# Fitting a nanobody to a HARE-type helix and loop

A glycine marks this site: it sits in a loop just beyond a pair of helical glutamates and, having no side chain, leaves its backbone open to approach. It belongs to the target, a bacterial HTH HARE-type domain-containing protein.

Target sequence: MEFLDAALTVLGEEGRPLHWTVVQDLALRRGYLDPFAQRDIRKHLLAALARGVRDERVLRHGKGVFALAGTPPTPEGPKGMA

The binder is a nanobody (VHH) that starts as: QVQLQESGGGLVQPGGSLRLSCAASGFTSSIVAMSWVRQAPGEGREWVSSIRVSDGAIYYDDSVKGRFTIARDNVKNTLYLLMDSLKSDDTAVYYCTTQVRIPGTPMVDQVWGQGTQVTVSS

Co-folded model of the target and the binder:
Amino acid sequence: MEFLDAALTVLGEEGRPLHWTVVQDLALRRGYLDPFAQRDIRKHLLAALARGVRDERVLRHGKGVFALAGTPPTPEGPKGMA
Amino acid sequence: QVQLQESGGGLVQPGGSLRLSCAASGFTSSIVAMSWVRQAPGEGREWVSSIRVSDGAIYYDDSVKGRFTIARDNVKNTLYLLMDSLKSDDTAVYYCTTQVRIPGTPMVDQVWGQGTQVTVSS
Repeated sequence: MEFLDAALTVLGEEGRPLHWTVVQDLALRRGYLDPFAQRDIRKHLLAALARGVRDERVLRHGKGVFALAGTPPTPEGPKGMA
Repeated sequence: QVQLQESGGGLVQPGGSLRLSCAASGFTSSIVAMSWVRQAPGEGREWVSSIRVSDGAIYYDDSVKGRFTIARDNVKNTLYLLMDSLKSDDTAVYYCTTQVRIPGTPMVDQVWGQGTQVTVSS
């Protein structure tokens, strides 16, 4: 599983804000990330969470803590959704 | 294929109360969690509260604990947010969002409602 997809899946399953270390632990324990096939998991997961915030797919909820927010479908932004 | 519709927003004075509703329809068996997220003018979105469907676990942001109550009617597939002791800082558009399992995968996606405006001013 790609790093952002793994993070989104864990955040979605837990349904609450999580510290990135909990996201990493659950993603590894649930088999969404594989430490034998993927290198530098901490670095790539943190980079993926940062991309998720920039793309409005996750929210920062404190220092190192992230929540699933997603990006509403556009074309007109959050309020323009049908 | 889940659709969400929020309602119940409005204008209230500080200390007032509101009840928000979010009606879910469509393929609701795919829902794994339901949440409220809010956005004040010119600000980013802020997670407010959630219910996890599998076990009914309820979570609140610290800024709303003791003032807001989340509840779900499983029969009507409706999520509620009861807001008491409202403050000006609570002024925002409130979105209902659900996390849904993508069929045939472990992955989760999100569905959003249109939002309902809550304004707290004297």

Every structure here is modeled, and every verdict on binding is a prediction drawn from the modeled interface, not a measurement. Numbering is sequential along each chain, with no antibody scheme. Each round makes replacements in the incumbent, the best binder so far.

## The Gly12 helix and the loop beyond it

How does the starting binder respond to Ser50Ala, Val108Lys and Gln110Met?

The calculation strongly disfavors the set, and the incumbent stays. Originally, Ser50 hydrogen-bonds to the backbone of target Gly15, Gln110 to that of target Ala69 and Gly70, and Val108 rests on target Thr9 and Gly12. Alanine and methionine cannot supply those bonds, but with no reliable pose for the variant, the cause is uncertain.

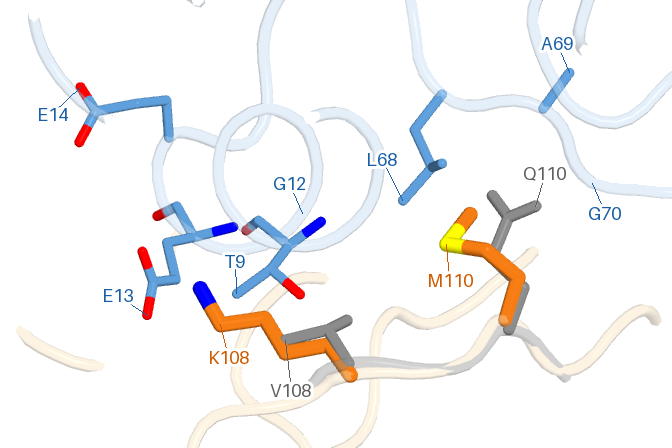
Gln110Met and Val108Lys are laid onto the incumbent's pose, old side chains gray and new ones orange, with target residues including Thr9, Gly12 and Ala69 in blue. The close-ups each come from a single predicted structure, whose polar contacts are dashed; only those that persist from model to model count as bonds in the text.

What follows from Tyr59Glu with Val108Ala?

They are predicted to diminish binding sharply and are dropped. Tyr59 lies against target Arg16, so glutamate might seem a natural partner, yet the variant has no dependable placement. Losing the ring, or shrinking Val108 beside the target helix, may remove useful packing.

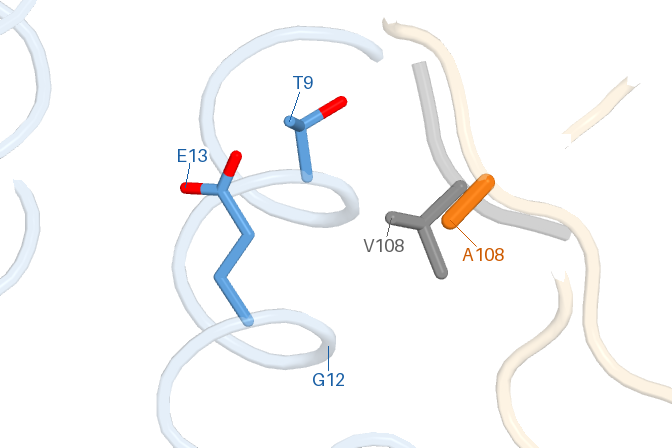
Val108Ala is overlaid on the incumbent's pose near target Thr9, Gly12 and Glu13.

What do Ser35Leu and Val108Leu do?

This pair is predicted to stabilize the complex and enters the incumbent. Leu35 grazes target Gly15, where serine had no lasting contact. Position 108 trades target Thr9 for Glu13 while still covering Gly12. Binder Met107 loses its packing with target Met1, and Gln110 with target Leu68. Larger nonpolar side chains plausibly fill the space over the glycines, though neither can be credited alone.

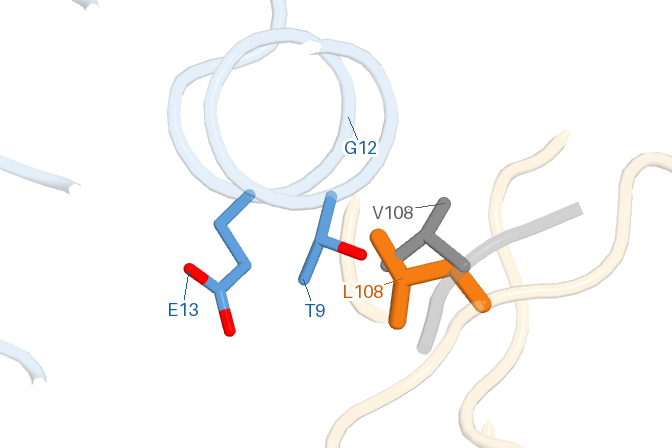
Val108Leu appears with target Thr9, Gly12 and Glu13.

## The acidic pair and its neighbors

How do Arg52His and Met107Gly fare?

They are predicted to destabilize the complex greatly and are discarded. Arg52 forms a salt bridge and a backbone hydrogen bond with target Glu14, while Met107 leans on target Asp5. Histidine is mostly neutral, and glycine may loosen the binder's CDR3 loop, but no trustworthy pose emerges to distinguish these effects.

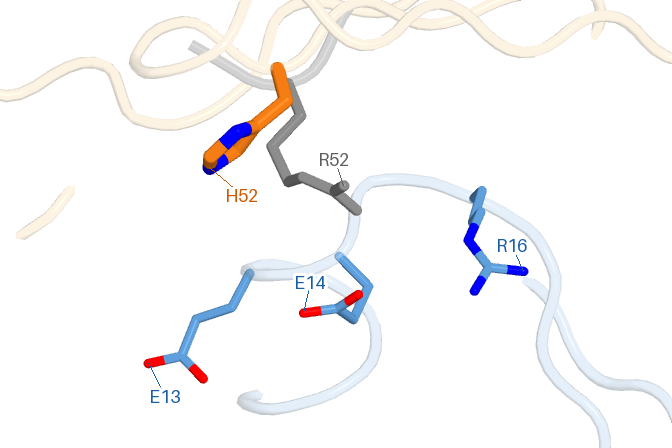
Arg52His is laid onto the incumbent's pose beside target Glu13, Glu14 and Arg16.

And Arg52Asn together with Arg101Lys?

The pair is heavily disfavored by the calculation, leaving the incumbent in place. Asn52 only brushes the target glutamates, and Lys101 lacks the packing and salt bridge that arginine makes with target Glu13. Positive charge alone apparently cannot hold that contact, which may need arginine's reach and broad guanidinium group.

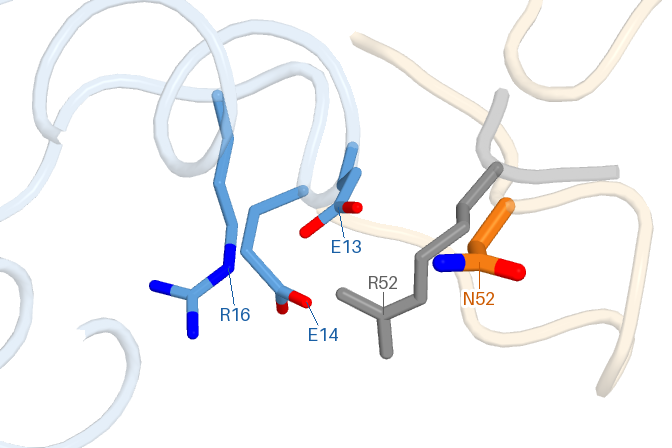
Arg52Asn is shown with target Glu13, Glu14 and Arg16.

What is the effect of Thr28Ile and Gln99Phe?

Predicted binding is about the same, so neither is kept. Binder position 28 has no steady target contact before or after. Phe99 covers target Gly12 and Leu68 as glutamine does, suggesting that this spot does not require a polar side chain.

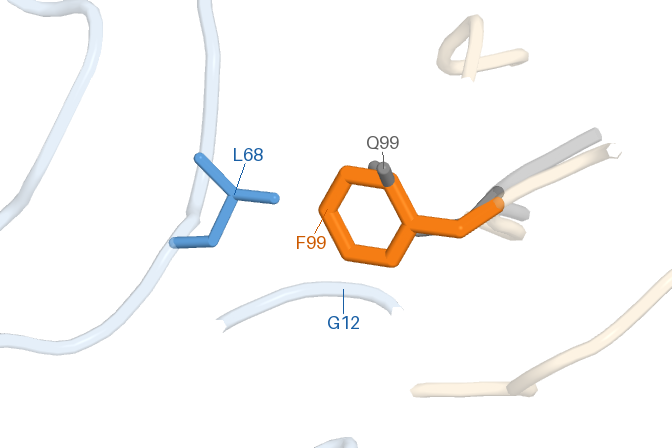
Gln99Phe appears beside target Gly12 and Leu68.

Where do Val32Phe, Tyr59Phe and Arg101Gln lead?

They are predicted to diminish binding greatly and are set aside. In the incumbent, Val32 skims target Gly12, Tyr59 meets target Arg16, and Arg101 pairs with target Glu13. The new contacts are uncertain, but neutral glutamine cannot form a salt bridge, and a ring at 32 might crowd the helix.

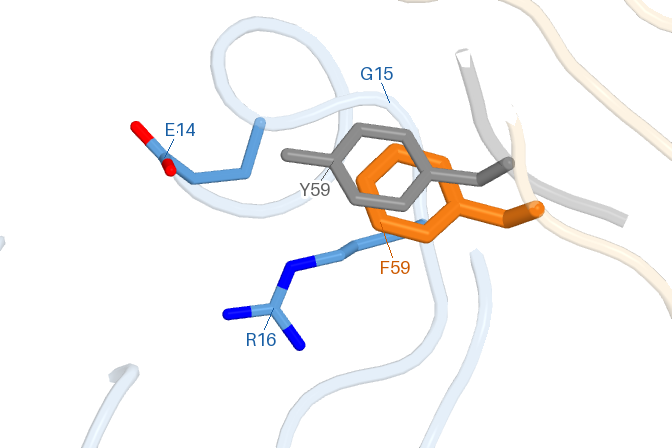
Tyr59Phe is shown with target Glu14, Gly15 and Arg16.

## Around Gly15

What happens with Leu35Gln and Ser50Lys?

The calculation strongly disfavors them, and the incumbent holds. Both original residues adjoin target Gly15, leucine lightly and serine through a hydrogen bond. The variant cannot be placed reliably; a long, charged lysine may fit poorly where a small hydroxyl meets the backbone.

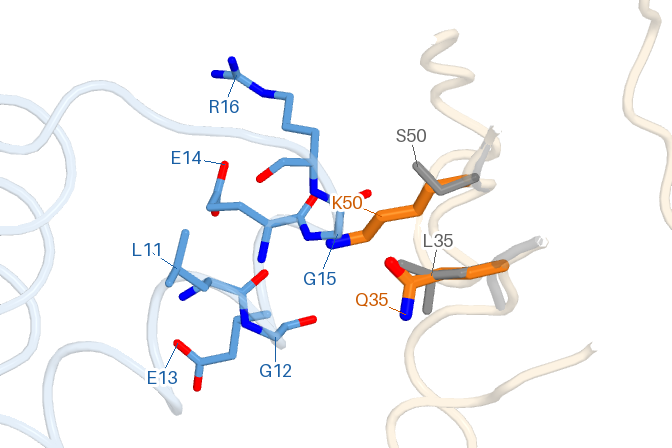
Ser50Lys and Leu35Gln are overlaid on the incumbent's pose along target Leu11 through Arg16.

How about Ser50Met, Arg101Lys and Pro106Ala?

This set is predicted to destabilize the complex severely and is dropped. It removes the hydroxyl bonded to target Gly15, the arginine paired with target Glu13, and the proline resting against target Met1 and Tyr32. With no credible pose, any of these losses could be responsible.

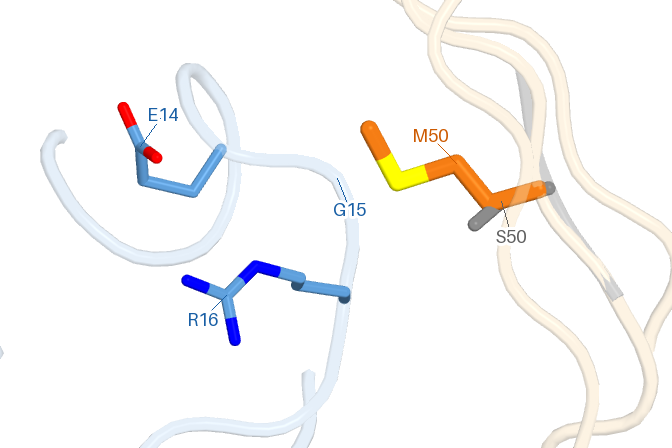
Ser50Met is laid onto the incumbent's pose near target Glu14, Gly15 and Arg16.

What comes of Ala33Leu with Tyr59Ser?

The calculation shows no real preference, so the incumbent remains. Leu33 settles against target Gly12 and Gly15, which alanine scarcely reaches, while Ser59 keeps only a trace of tyrosine's contact with target Arg16. A gain may offset a loss, or both may matter little.

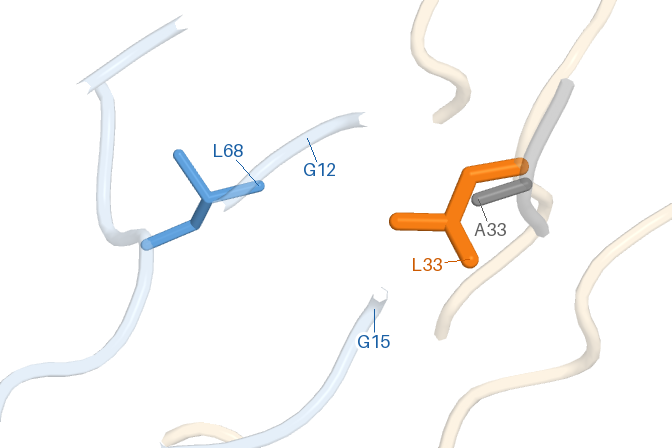
Ala33Leu appears with target Gly12, Gly15 and Leu68.

What comes of Ala33Val with Ile58Thr?

They are predicted to boost binding, and both are carried forward. Val33 turns alanine's glancing contact with target Gly15 into firmer packing, although binder Arg52 loses its packing against target Glu14. Position 58 makes no steady target contact either way. Valine is therefore the more visible explanation, but an indirect effect of threonine remains possible.

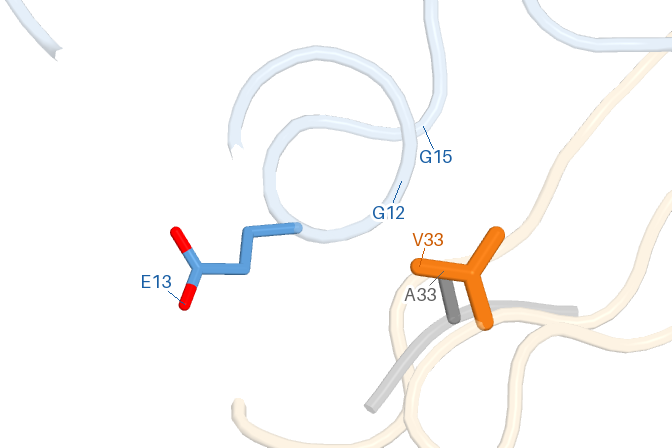
Ala33Val is shown beside target Gly12, Glu13 and Gly15.

## The Met1 and Tyr32 patch and the Arg16 flank

How do Tyr59Glu, Gln99Ile and Pro106Leu compare with the incumbent?

They are strongly disfavored by the calculation and are not adopted. Glu59 still meets target Arg16, and Ile99 still covers target Gly12 and Leu68. Leu106 keeps target Tyr32 but loses Met1, and binder Tyr95 leaves target Pro72. These modest changes do not readily explain so large a drop.

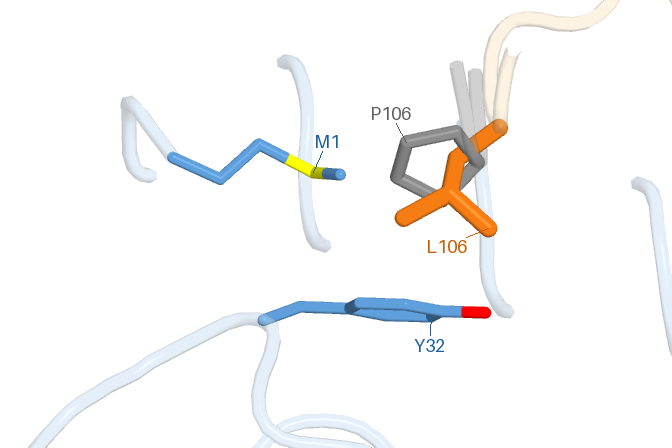
Pro106Leu appears with target Met1 and Tyr32.

What results from Arg101Gln and Pro106Arg?

The pair is predicted to diminish binding, so the incumbent stands. Gln101 gives up target Glu13, while Arg106 touches target Tyr32 without proline's contact with Met1. Net charge is unchanged, which suggests that placement of the charge matters.

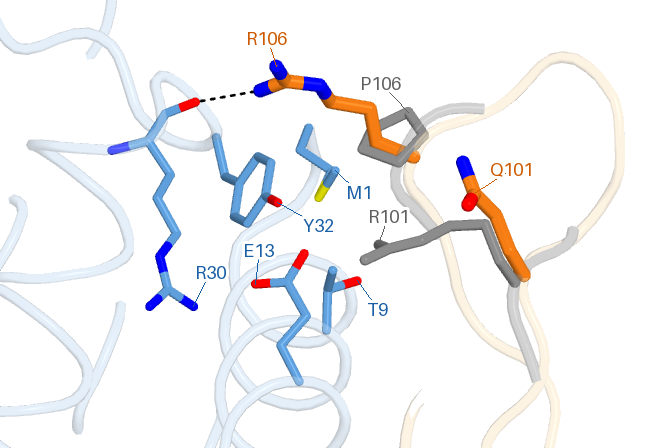
Pro106Arg and Arg101Gln are shown with target residues including Met1, Glu13 and Tyr32.

How does the binder take Tyr59His and Arg101Lys?

The calculation disfavors them, and neither is retained. His59 preserves a ring against target Arg16, but Lys101 again fails to hold target Glu13. That loss is a likely contributor, although binder Trp47 also shifts from target His61 to Ala67.

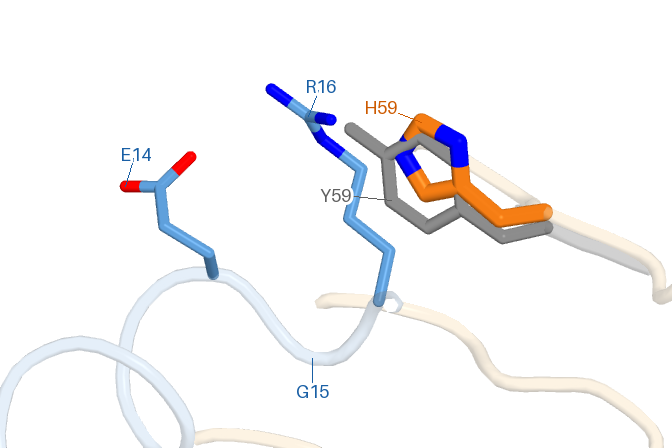
Tyr59His appears beside target Glu14, Gly15 and Arg16.

## From Glu14 across to Ala69 and Tyr32

What do Arg52Asp and Gln110Asn bring?

They are predicted to destabilize the complex greatly and are discarded. No pose is dependable, but aspartate would put a negative charge where arginine pairs with target Glu14. Asparagine may also be too short to keep glutamine's hydrogen bond to the backbone of target Ala69.

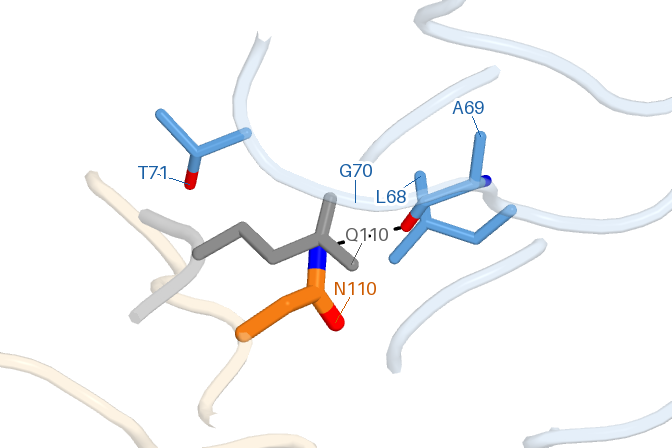
Gln110Asn is shown with target Leu68, Ala69, Gly70 and Thr71.

What about Leu35Gly, Arg52Tyr and Arg101Thr?

This round is heavily disfavored by the calculation, and the incumbent continues. Leu35 lightly touches target Leu68, while the arginines bridge to target Glu14 and Glu13. The variant's contacts are unresolved, but leaving the acidic pair without charged partners is a plausible cost.

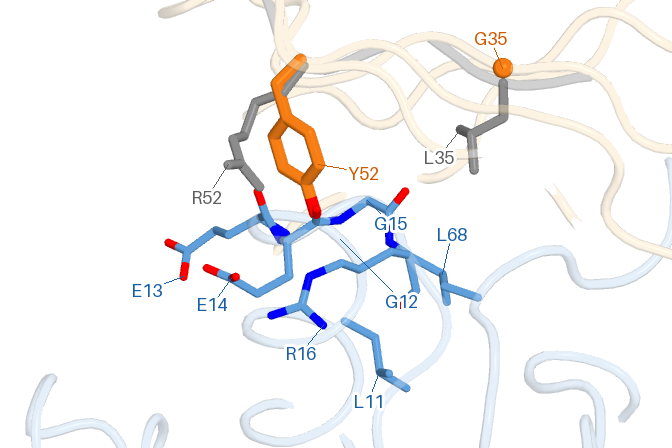
Arg52Tyr and Leu35Gly are overlaid on the incumbent's pose near target Leu11 through Arg16 and Leu68.

How do Pro106Tyr and Gln110Ile turn out?

They are predicted to diminish binding steeply and are dropped. Tyr106 retains target Met1 and Tyr32, whereas nonpolar Ile110 loses the bond to target Ala69. Binder Arg45 also loses its salt bridge to target Glu56, and Arg52 its hydrogen bond to target Glu14, so the disturbance seems to spread.

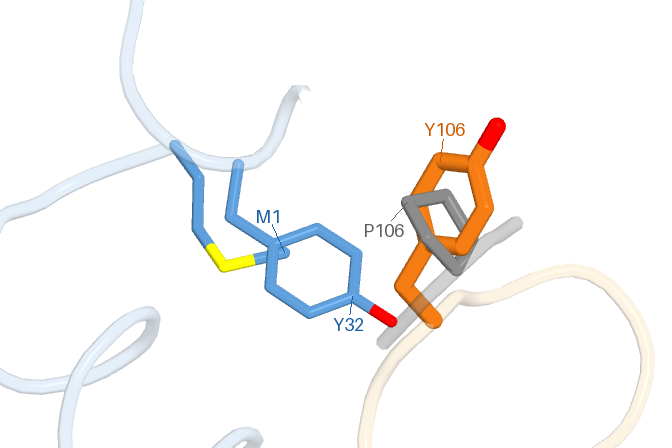
Pro106Tyr appears with target Met1 and Tyr32.

What if Arg101Gln and Pro106Arg are joined by Gln110Ala?

The calculation strongly disfavors the trio, and the incumbent is unchanged. Gln101 again loses target Glu13, though Arg106 now hydrogen-bonds to target Tyr32. Ala110 touches target Gly70 but forfeits the bond to Ala69. Because the other two replacements cost less without it, Gln110Ala accounts for the extra decline, probably through that bond.

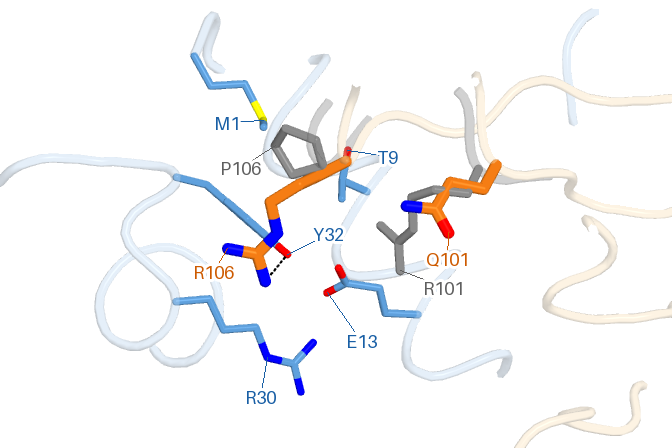
Pro106Arg and Arg101Gln are drawn with target Met1, Thr9, Glu13, Arg30 and Tyr32.

What follows from Arg52His, Gln99Met and Pro106Lys?

Together they are predicted to stabilize the complex, giving a new incumbent. His52 gives up the salt bridge to target Glu14 but keeps the backbone bond, gains packing there, and removes a like charge near target Arg16. Met99 still covers target Gly12 and Leu68, and Lys106 still spans target Met1 and Tyr32.

The pose shifts as well. Binder Val32 gains target Glu13 and Leu35 gains target Gly15 and Thr71, while Arg45 releases target Glu56 and Gly70 and Trp47 leaves target His61. No single replacement can take the credit. Arg52His fared very differently alongside Met107Gly in an earlier incumbent, so its company evidently matters.

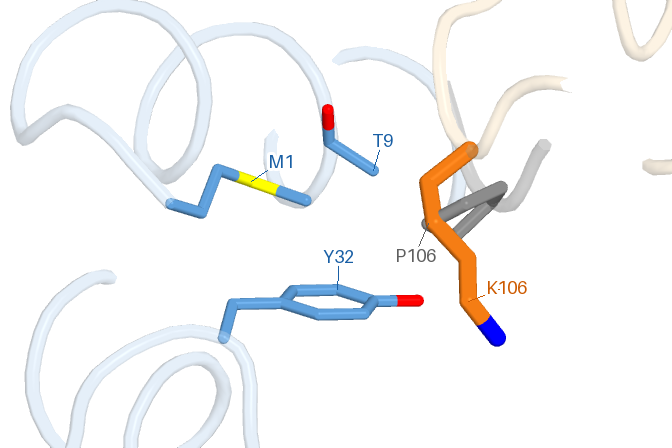
Pro106Lys is shown with target Met1, Thr9 and Tyr32.

## The whole interface

The best design overall is: QVQLQESGGGLVQPGGSLRLSCAASGFTSSIVVMLWVRQAPGEGREWVSSIHVSDGATYYDDSVKGRFTIARDNVKNTLYLLMDSLKSDDTAVYYCTTMVRIPGTKMLDQVWGQGTQVTVSS

It carries Ala33Val, Ser35Leu, Arg52His, Ile58Thr, Gln99Met, Pro106Lys and Val108Leu. The calculation strongly favors it over the start, with moderate confidence in its modeled interface.

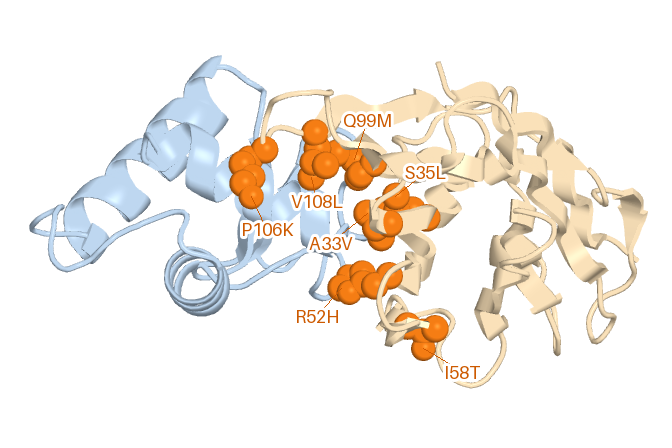
The final complex shows the target in pale blue and the binder in pale orange, with side chains that differ from the start as orange spheres.

The predictions favor a binder with specific polar anchors: Arg101 against target Glu13, a small hydroxyl at 50 for the backbone of target Gly15, and Gln110 reaching the target backbone at Ala69 or Gly70. Every round that replaces one of these is disfavored, though always with other replacements present. At 52, arginine or, in a suitable context, histidine supplies the bond to the backbone of target Glu14.

Around these anchors, the predictions favor nonpolar side chains over the target's Gly12 and Gly15, as with Val33, Leu35, Met99 and Leu108. The favored designs also keep Tyr59 on target Arg16, Met107 on target Asp5, proline or lysine at 106 across target Met1 and Tyr32, and framework Trp47 and Trp112 against the target's loops. They argue against acidic residues at 52 or 59, long side chains at 50, shrinking 35, 107 or 108, and treating lysine as a substitute for Arg101.